The starting design was an 84-residue helical minibinder that laid its first two helices against a mostly helical surface of a bacterial RNA polymerase sigma factor.

Target sequence: MGDFRAFYKKHRDRLFAYLMRSTGDYFLSGDILQESFTRYLEKYGKEGPNTALLYTIARNAVVDGYRKQGYDVQLFDEQEYSQHNPETHMTVREDYRRVLSAMQELSPEERDVLSLVVSSDLSYRQIARITGTSEGNVKVRVHRARVKLRKIMNTGEK

Starting binder sequence: DDDLKELVGELVGAIQVAIVARKKGEDEEDVIKRAVRRLKVLKKAMDLSDEEEKELLERLEEAAKKSGSPLFQRVVERFKEEIE

A model of the two together, with the target as the first chain:
Amino acid sequence: MGDFRAFYKKHRDRLFAYLMRSTGDYFLSGDILQESFTRYLEKYGKEGPNTALLYTIARNAVVDGYRKQGYDVQLFDEQEYSQHNPETHMTVREDYRRVLSAMQELSPEERDVLSLVVSSDLSYRQIARITGTSEGNVKVRVHRARVKLRKIMNTGEK
Amino acid sequence: DDDLKELVGELVGAIQVAIVARKKGEDEEDVIKRAVRRLKVLKKAMDLSDEEEKELLERLEEAAKKSGSPLFQRVVERFKEEIE
Repeated sequence: MGDFRAFYKKHRDRLFAYLMRSTGDYFLSGDILQESFTRYLEKYGKEGPNTALLYTIARNAVVDGYRKQGYDVQLFDEQEYSQHNPETHMTVREDYRRVLSAMQELSPEERDVLSLVVSSDLSYRQIARITGTSEGNVKVRVHRARVKLRKIMNTGEK
Repeated sequence: DDDLKELVGELVGAIQVAIVARKKGEDEEDVIKRAVRRLKVLKKAMDLSDEEEKELLERLEEAAKKSGSPLFQRVVERFKEEIE
């Protein structure tokens, strides 16, 4: 199992970043992260590393959770956390929060492909397969998403 | 060991996330099963020695006491039962 420890360490933070960019939700992203690695190991871990499969499992969970029902993560909102945890806590830096917020202003299709492109080493062909579209369409969506994101981020910098 | 400390932290986080991200309509037994399933898979994949496993369990028990969460404690208790 040394292969899995290396695979996990290599991909855990990248997958979490993808989930944060895609959902904008810390606890939902953590839940999907854990479920994705669990499902990956239960069914597919014996065949060696498969990054595209891991992201397929994670992306399917995002789509399923977004479409069918949400998680009740509002039970642990910032108000309760701030009032009951006075010590230093790990916080998402302000610039990360602005990027995550800007990602949520993109269309679902733009956010979907851009999150995969910036968070993973997947090729556009792999991303097209994961998202169910053509490679050409991935390129168009990535371009549009980057242009829109740049506009949003420049406006917010004022 | 730094690797073991990281693993303990990840497992504690996984338990907390399972509890916090309770789906609408899940009862406590559903949450426990989901959390324990994840812990067992991750533990098996990490291929711990007997000494590492003992330390992992001790630290999980400590985290459960500090949490003040009966549900967290029940997850750890069930996990211990299922790996025996």

Every structure and outcome here reflects how a predictive model saw the interface, and none was measured in a lab.

On the binder's second helix, Arg34, Arg37 and Arg38 formed salt bridges with an acidic strip made of target Asp31, Glu35 and Glu42. Further along, binder Val41, Leu42, Ala45 and Met46 covered a hydrophobic patch around target Phe4, Tyr8 and Leu41. The first helix paired Asp3 and Glu10 with target Lys9 and Arg12, and rested Ala14, Val17 and Val20 along the target helix between Phe27 and Gln34.

The first variant combined A14G, R38M and A45P, and was predicted to bind far worse than the start. It had no reliable pose, so only the old contacts offered clues. Methionine could not replace binder Arg38's salt bridges to target Asp31 and Glu35, while glycine and proline may each have destabilized an interface helix.

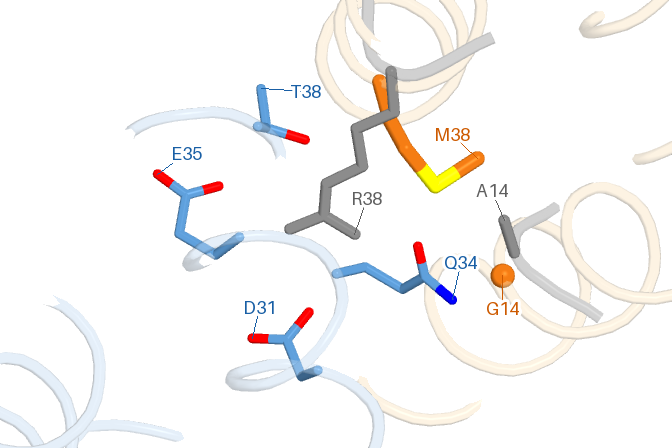
R38M and A14G are shown near target Asp31, Gln34, Glu35 and Thr38, with old side chains gray, new ones orange and target residues blue. The close-ups each come from a single predicted structure, whose polar contacts are dashed; the text counts only contacts that most of the models share.

R34H, R37K and M46Q together also ranked far lower, with no clear placement on the target. The two binder arginines had bridged to target Asp31, Glu35 and Glu42, and mostly neutral histidine and shorter lysine may have been poor substitutes. Glutamine also put a polar group where binder Met46 had lain against target Arg5 and Tyr8.

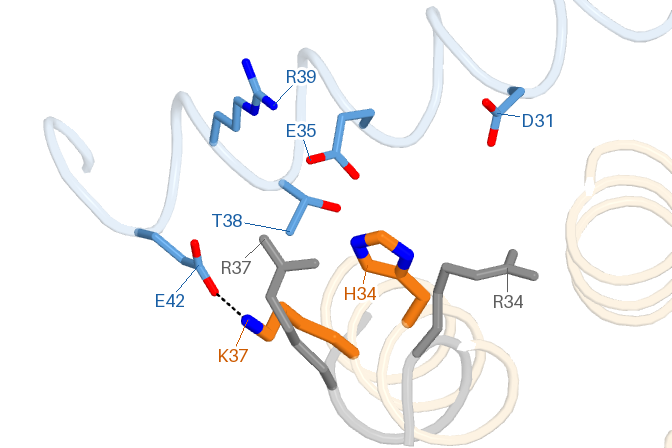
R37K and R34H are shown beside target Asp31, Glu35 and Glu42.

A variant with K23R, R38Y and V41A ranked lower than the start. Binder Tyr38 hydrogen-bonded to target Tyr8 and touched Gln34, but left Asp31 and Glu35, which paired with the new Arg23 in the binder's loop. Binder Ala41 kept target Leu41 but lost Thr38 and Glu42. The loop's new salt bridges perhaps could not offset thinner contact at the center.

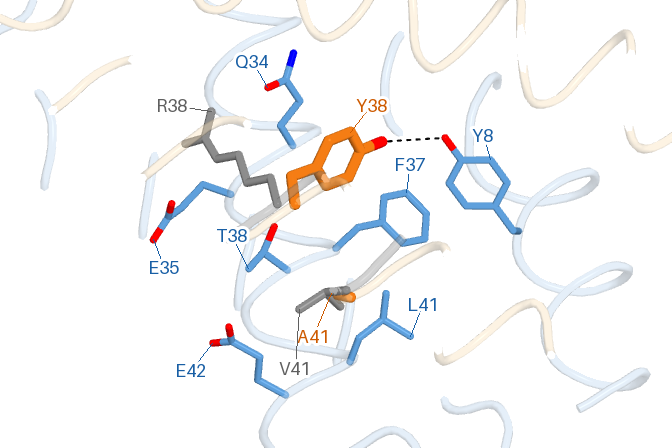
R38Y and V41A are shown among target Tyr8, Gln34, Glu35, Thr38 and Leu41.

With R38H and A45I, the design was predicted to bind worse. Binder His38 kept arginine's packing partners, but traded the salt bridges to target Asp31 and Glu35 for a hydrogen bond to Glu35. Binder Ile45 stayed on target Phe4 and reached Arg5 and Tyr8 in place of Leu41. A weaker hold on the acidic strip was a plausible cause.

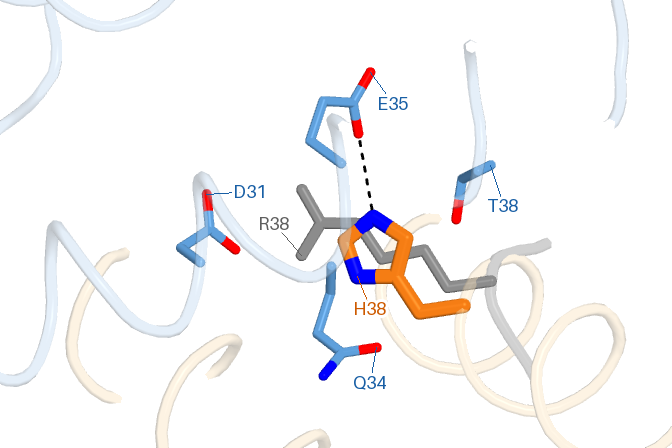
R38H is shown facing target Asp31, Gln34, Glu35 and Thr38.

The pair E10D and V41T ranked higher than the start. On the binder's first helix, the shorter Asp10 kept the salt bridge to target Arg12 and added a hydrogen bond to Tyr8. Binder Thr41, branched like valine, still met target Thr38 and Leu41, though no longer Glu42, and binder Leu42 gained contact with target Phe4. Either mutation could have been responsible, and both were carried forward in the best design so far.

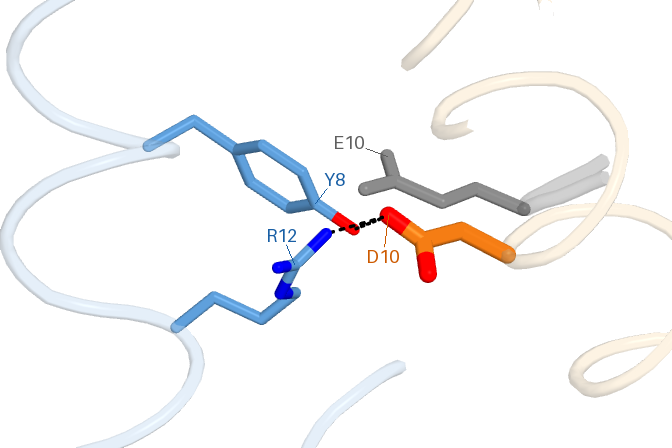
E10D is shown next to target Tyr8 and Arg12.

Adding R38K and T41S to that design made it rank far lower, and no dependable pose emerged. Lysine preserved the charge, but may have been unable to span target Asp31 and Glu35 as arginine's broad guanidinium group had. Serine removed a methyl group from the binder residue lying against target Thr38 and Leu41.

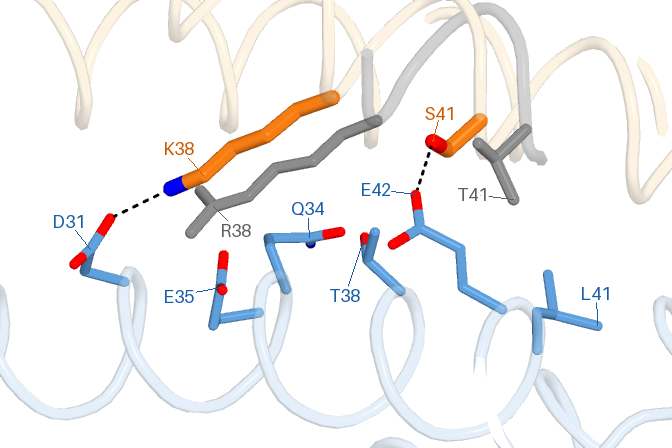
R38K and T41S are shown with target Asp31, Glu35, Thr38 and Leu41.

R22M with R34Y was predicted to bind far worse than the best design so far, and its position was uncertain. Arg22 in the binder's loop had only grazed target Tyr71, whereas binder Arg34 had formed a salt bridge with target Asp31. Losing that charge pair seemed the likelier problem.

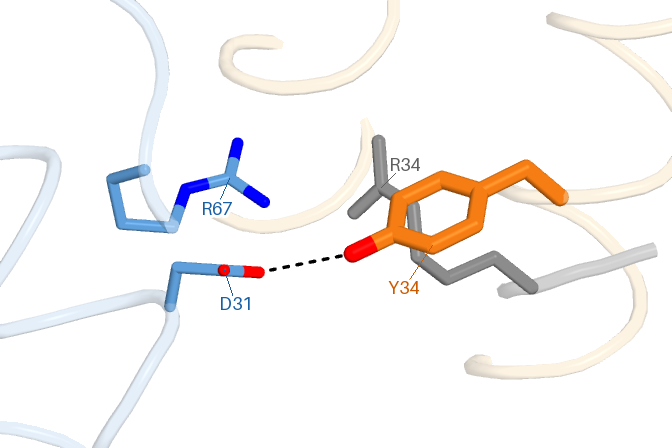
R34Y is shown near target Asp31 and Arg67.

The combination of V17L, K24L and L42H ranked far lower and gave no trustworthy complex. Binder Val17 had sat against target Gly30 and Asp31, where leucine may have been too bulky, and histidine made binder position 42 polar where it had touched target Phe4. Binder Lys24 had merely brushed target Gln69 and Gly70.

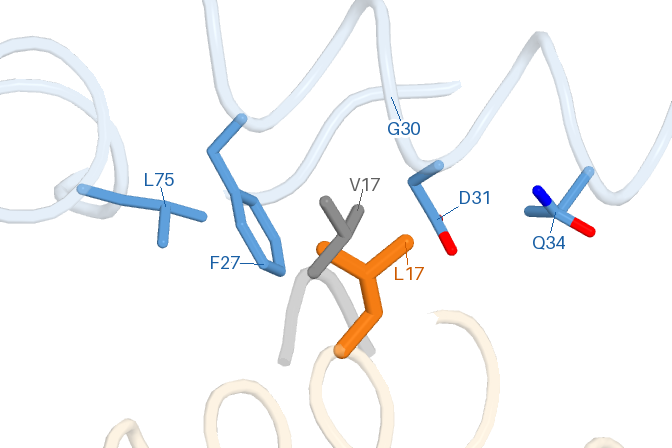
V17L is shown against target Phe27, Gly30, Asp31 and Gln34.

D3G, K23M and R37H were together predicted to bind far worse, again without a settled pose. They removed the charges that had linked binder Asp3 to target Lys9 and binder Arg37 to target Glu35 and Glu42, and altered the loop residue resting on target Tyr71. Losing salt bridges on both helices probably contributed.

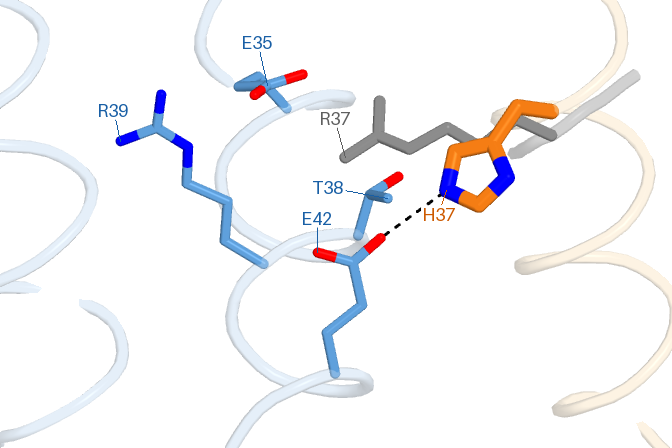
R37H is shown opposite target Glu35, Thr38, Arg39 and Glu42.

The variant carrying R34Q and R37L ranked far lower too, and could not be placed with confidence. Neither neutral side chain could form the old salt bridges to target Asp31, Glu35 and Glu42. Since nothing else changed, at least one of these two binder arginines appeared to matter a great deal.

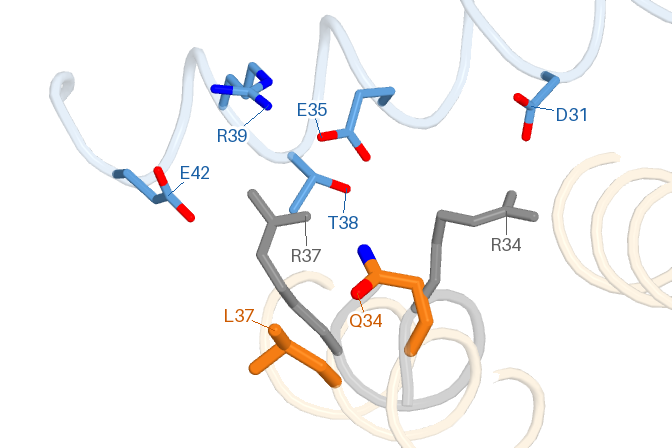
R37L and R34Q are shown alongside target Asp31, Glu35 and Glu42.

V17S, R38Y and M46F were together predicted to bind better than the best design so far. The pose shifted, and binder Tyr38 hydrogen-bonded to the side chains of target Asp31 and Glu35 and to the backbone of Asp31. The small binder Ser17 touched target Phe27 as well as Gly30 and Asp31. Binder Phe46 kept methionine's contacts with target Phe4, Arg5 and Tyr8, including the backbone hydrogen bond to Arg5, while bringing a ring to an aromatic patch.

R38Y had earlier ranked lower alongside K23R and V41A, when the tyrosine reached toward target Tyr8. Its value therefore seemed to depend on the surrounding residues and on whether it engaged the acids. All three mutations were carried forward.

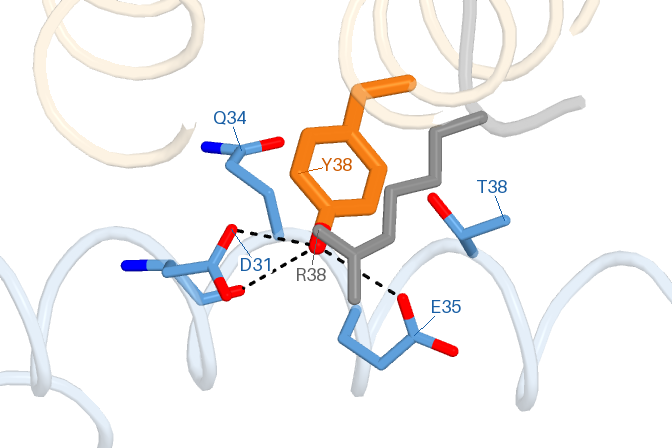
R38Y is shown with target Asp31, Gln34, Glu35 and Thr38.

On this new background, R34Y and F46W ranked far lower and yielded no convincing pose. Tyrosine again removed the binder charge paired with target Asp31. Tryptophan may also have crowded target Phe4, Arg5 and Tyr8, but its effect could not be separated.

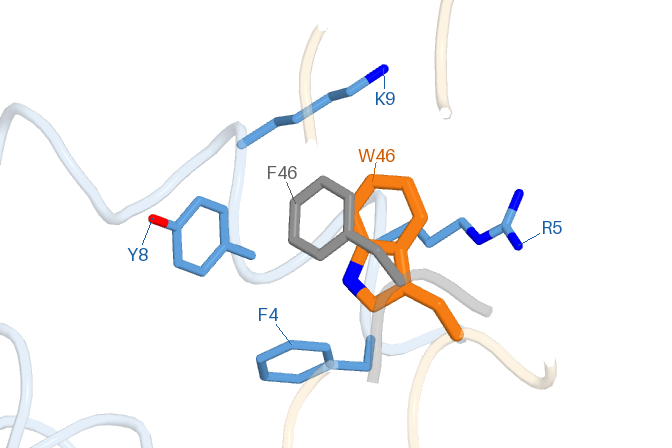
F46W is shown beside target Phe4, Arg5, Tyr8 and Lys9.

A variant with A21L, R22F and Y38H was predicted to bind far worse. The binder moved, and its His38 lay against target Gln34, Glu35 and Thr38 without tyrosine's hydrogen bonds. In the binder's loop, Leu21 kept target Asp31 but lost Leu28, and Phe22 found no steady partner. Binder Ser17 also left target Gly30 and Asp31, and binder Glu6 lost a salt bridge to target Arg12. Histidine was perhaps too short to hold both acids.

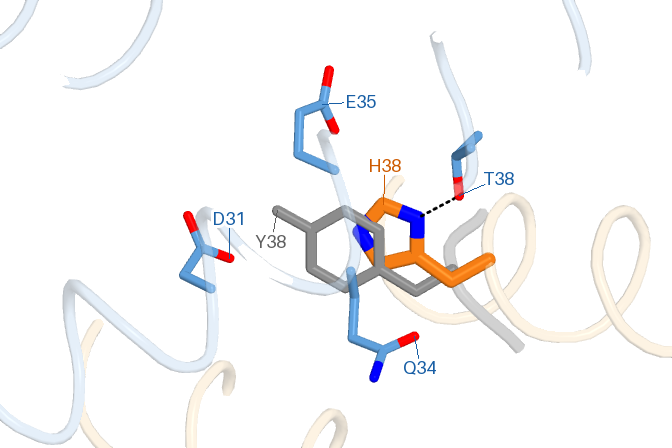
Y38H is shown near target Asp31, Gln34, Glu35 and Thr38.

R34T, L42V and E52M together ranked far lower, leaving the binding mode unresolved. The salt bridges from binder Arg34 to target Asp31 and from Glu52, on the binder's third helix, to target Arg5 were no longer possible. Valine may also have fallen short of target Phe4 and Tyr8, which leucine had reached.

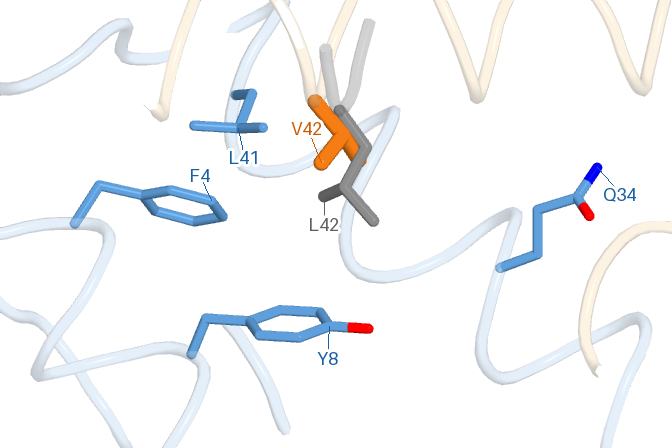
L42V is shown among target Phe4, Tyr8, Gln34 and Leu41.

With K24N, A45I and D47Q, the design ranked about level with the best design so far. Binder loop residues 24 and 47 stayed at the fringe of the interface, while Ile45 again exchanged target Leu41 for Arg5 and Tyr8. As the pose shifted, binder Thr41 gained a hydrogen bond to target Thr38, binder Lys44 took over its contact with target Leu41, and binder Asp10 lost packing against target Tyr8 and Arg12. The gains and losses may have cancelled, and these mutations were not kept.

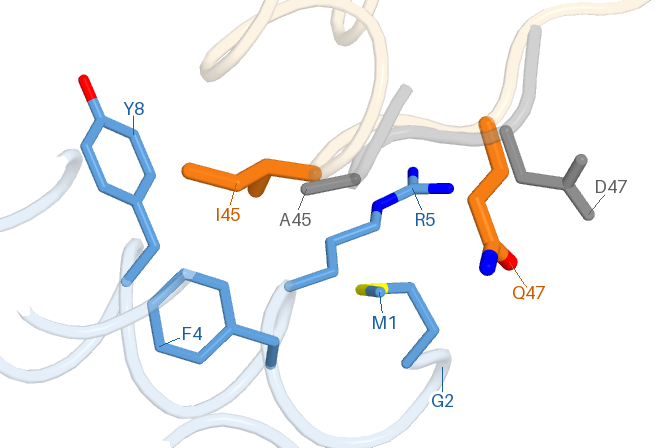
A45I and D47Q are shown near target Met1, Gly2, Phe4, Arg5 and Tyr8, with the old binder laid onto the new pose.

The best design overall carried E10D, V17S, R38Y, V41T and M46F. It was predicted to bind far better than the start, with a confidently modelled interface.

Final binder sequence: DDDLKELVGDLVGAIQSAIVARKKGEDEEDVIKRAVRYLKTLKKAFDLSDEEEKELLERLEEAAKKSGSPLFQRVVERFKEEIE

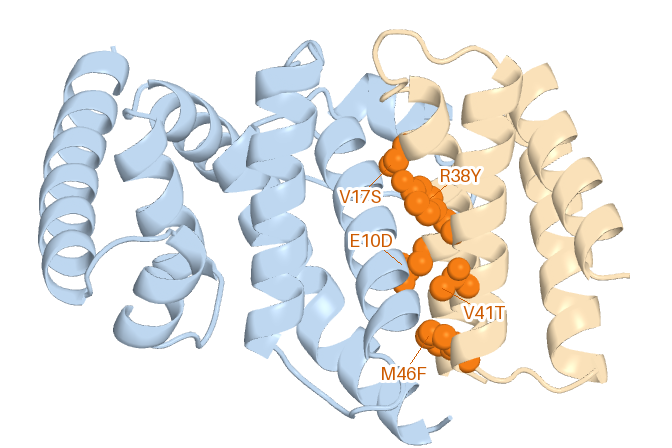
The whole final complex is shown with the target pale blue, the binder pale orange and the side chains that differ from the start as orange spheres.

Above all, the predictions favored a binder that satisfied the target's acidic strip. That meant arginines at binder positions 34 and 37, and a side chain at 38 that reached both target Asp31 and Glu35, as arginine did and tyrosine could in a suitable setting. Every variant that replaced Arg34 or Arg37 ranked far lower, although neither was changed alone. Opposite the target's basic Arg5, Lys9 and Arg12, the favored design placed acids at binder positions 3, 6, 10 and 52.

Over target Phe4, Tyr8 and Leu41, the predictions favored hydrophobic cover from binder Leu42, Ala45 and Phe46, with threonine at 41. Compact side chains at binder positions 14, 17 and 21 suited the close approach to the target helix. The changes to avoid, all inferred from combined mutations, were removing paired charges, putting histidine, lysine or methionine at binder position 38, shrinking 41 or 42, making 42 polar, enlarging 17 or 21, and introducing glycine or proline into the interface helices.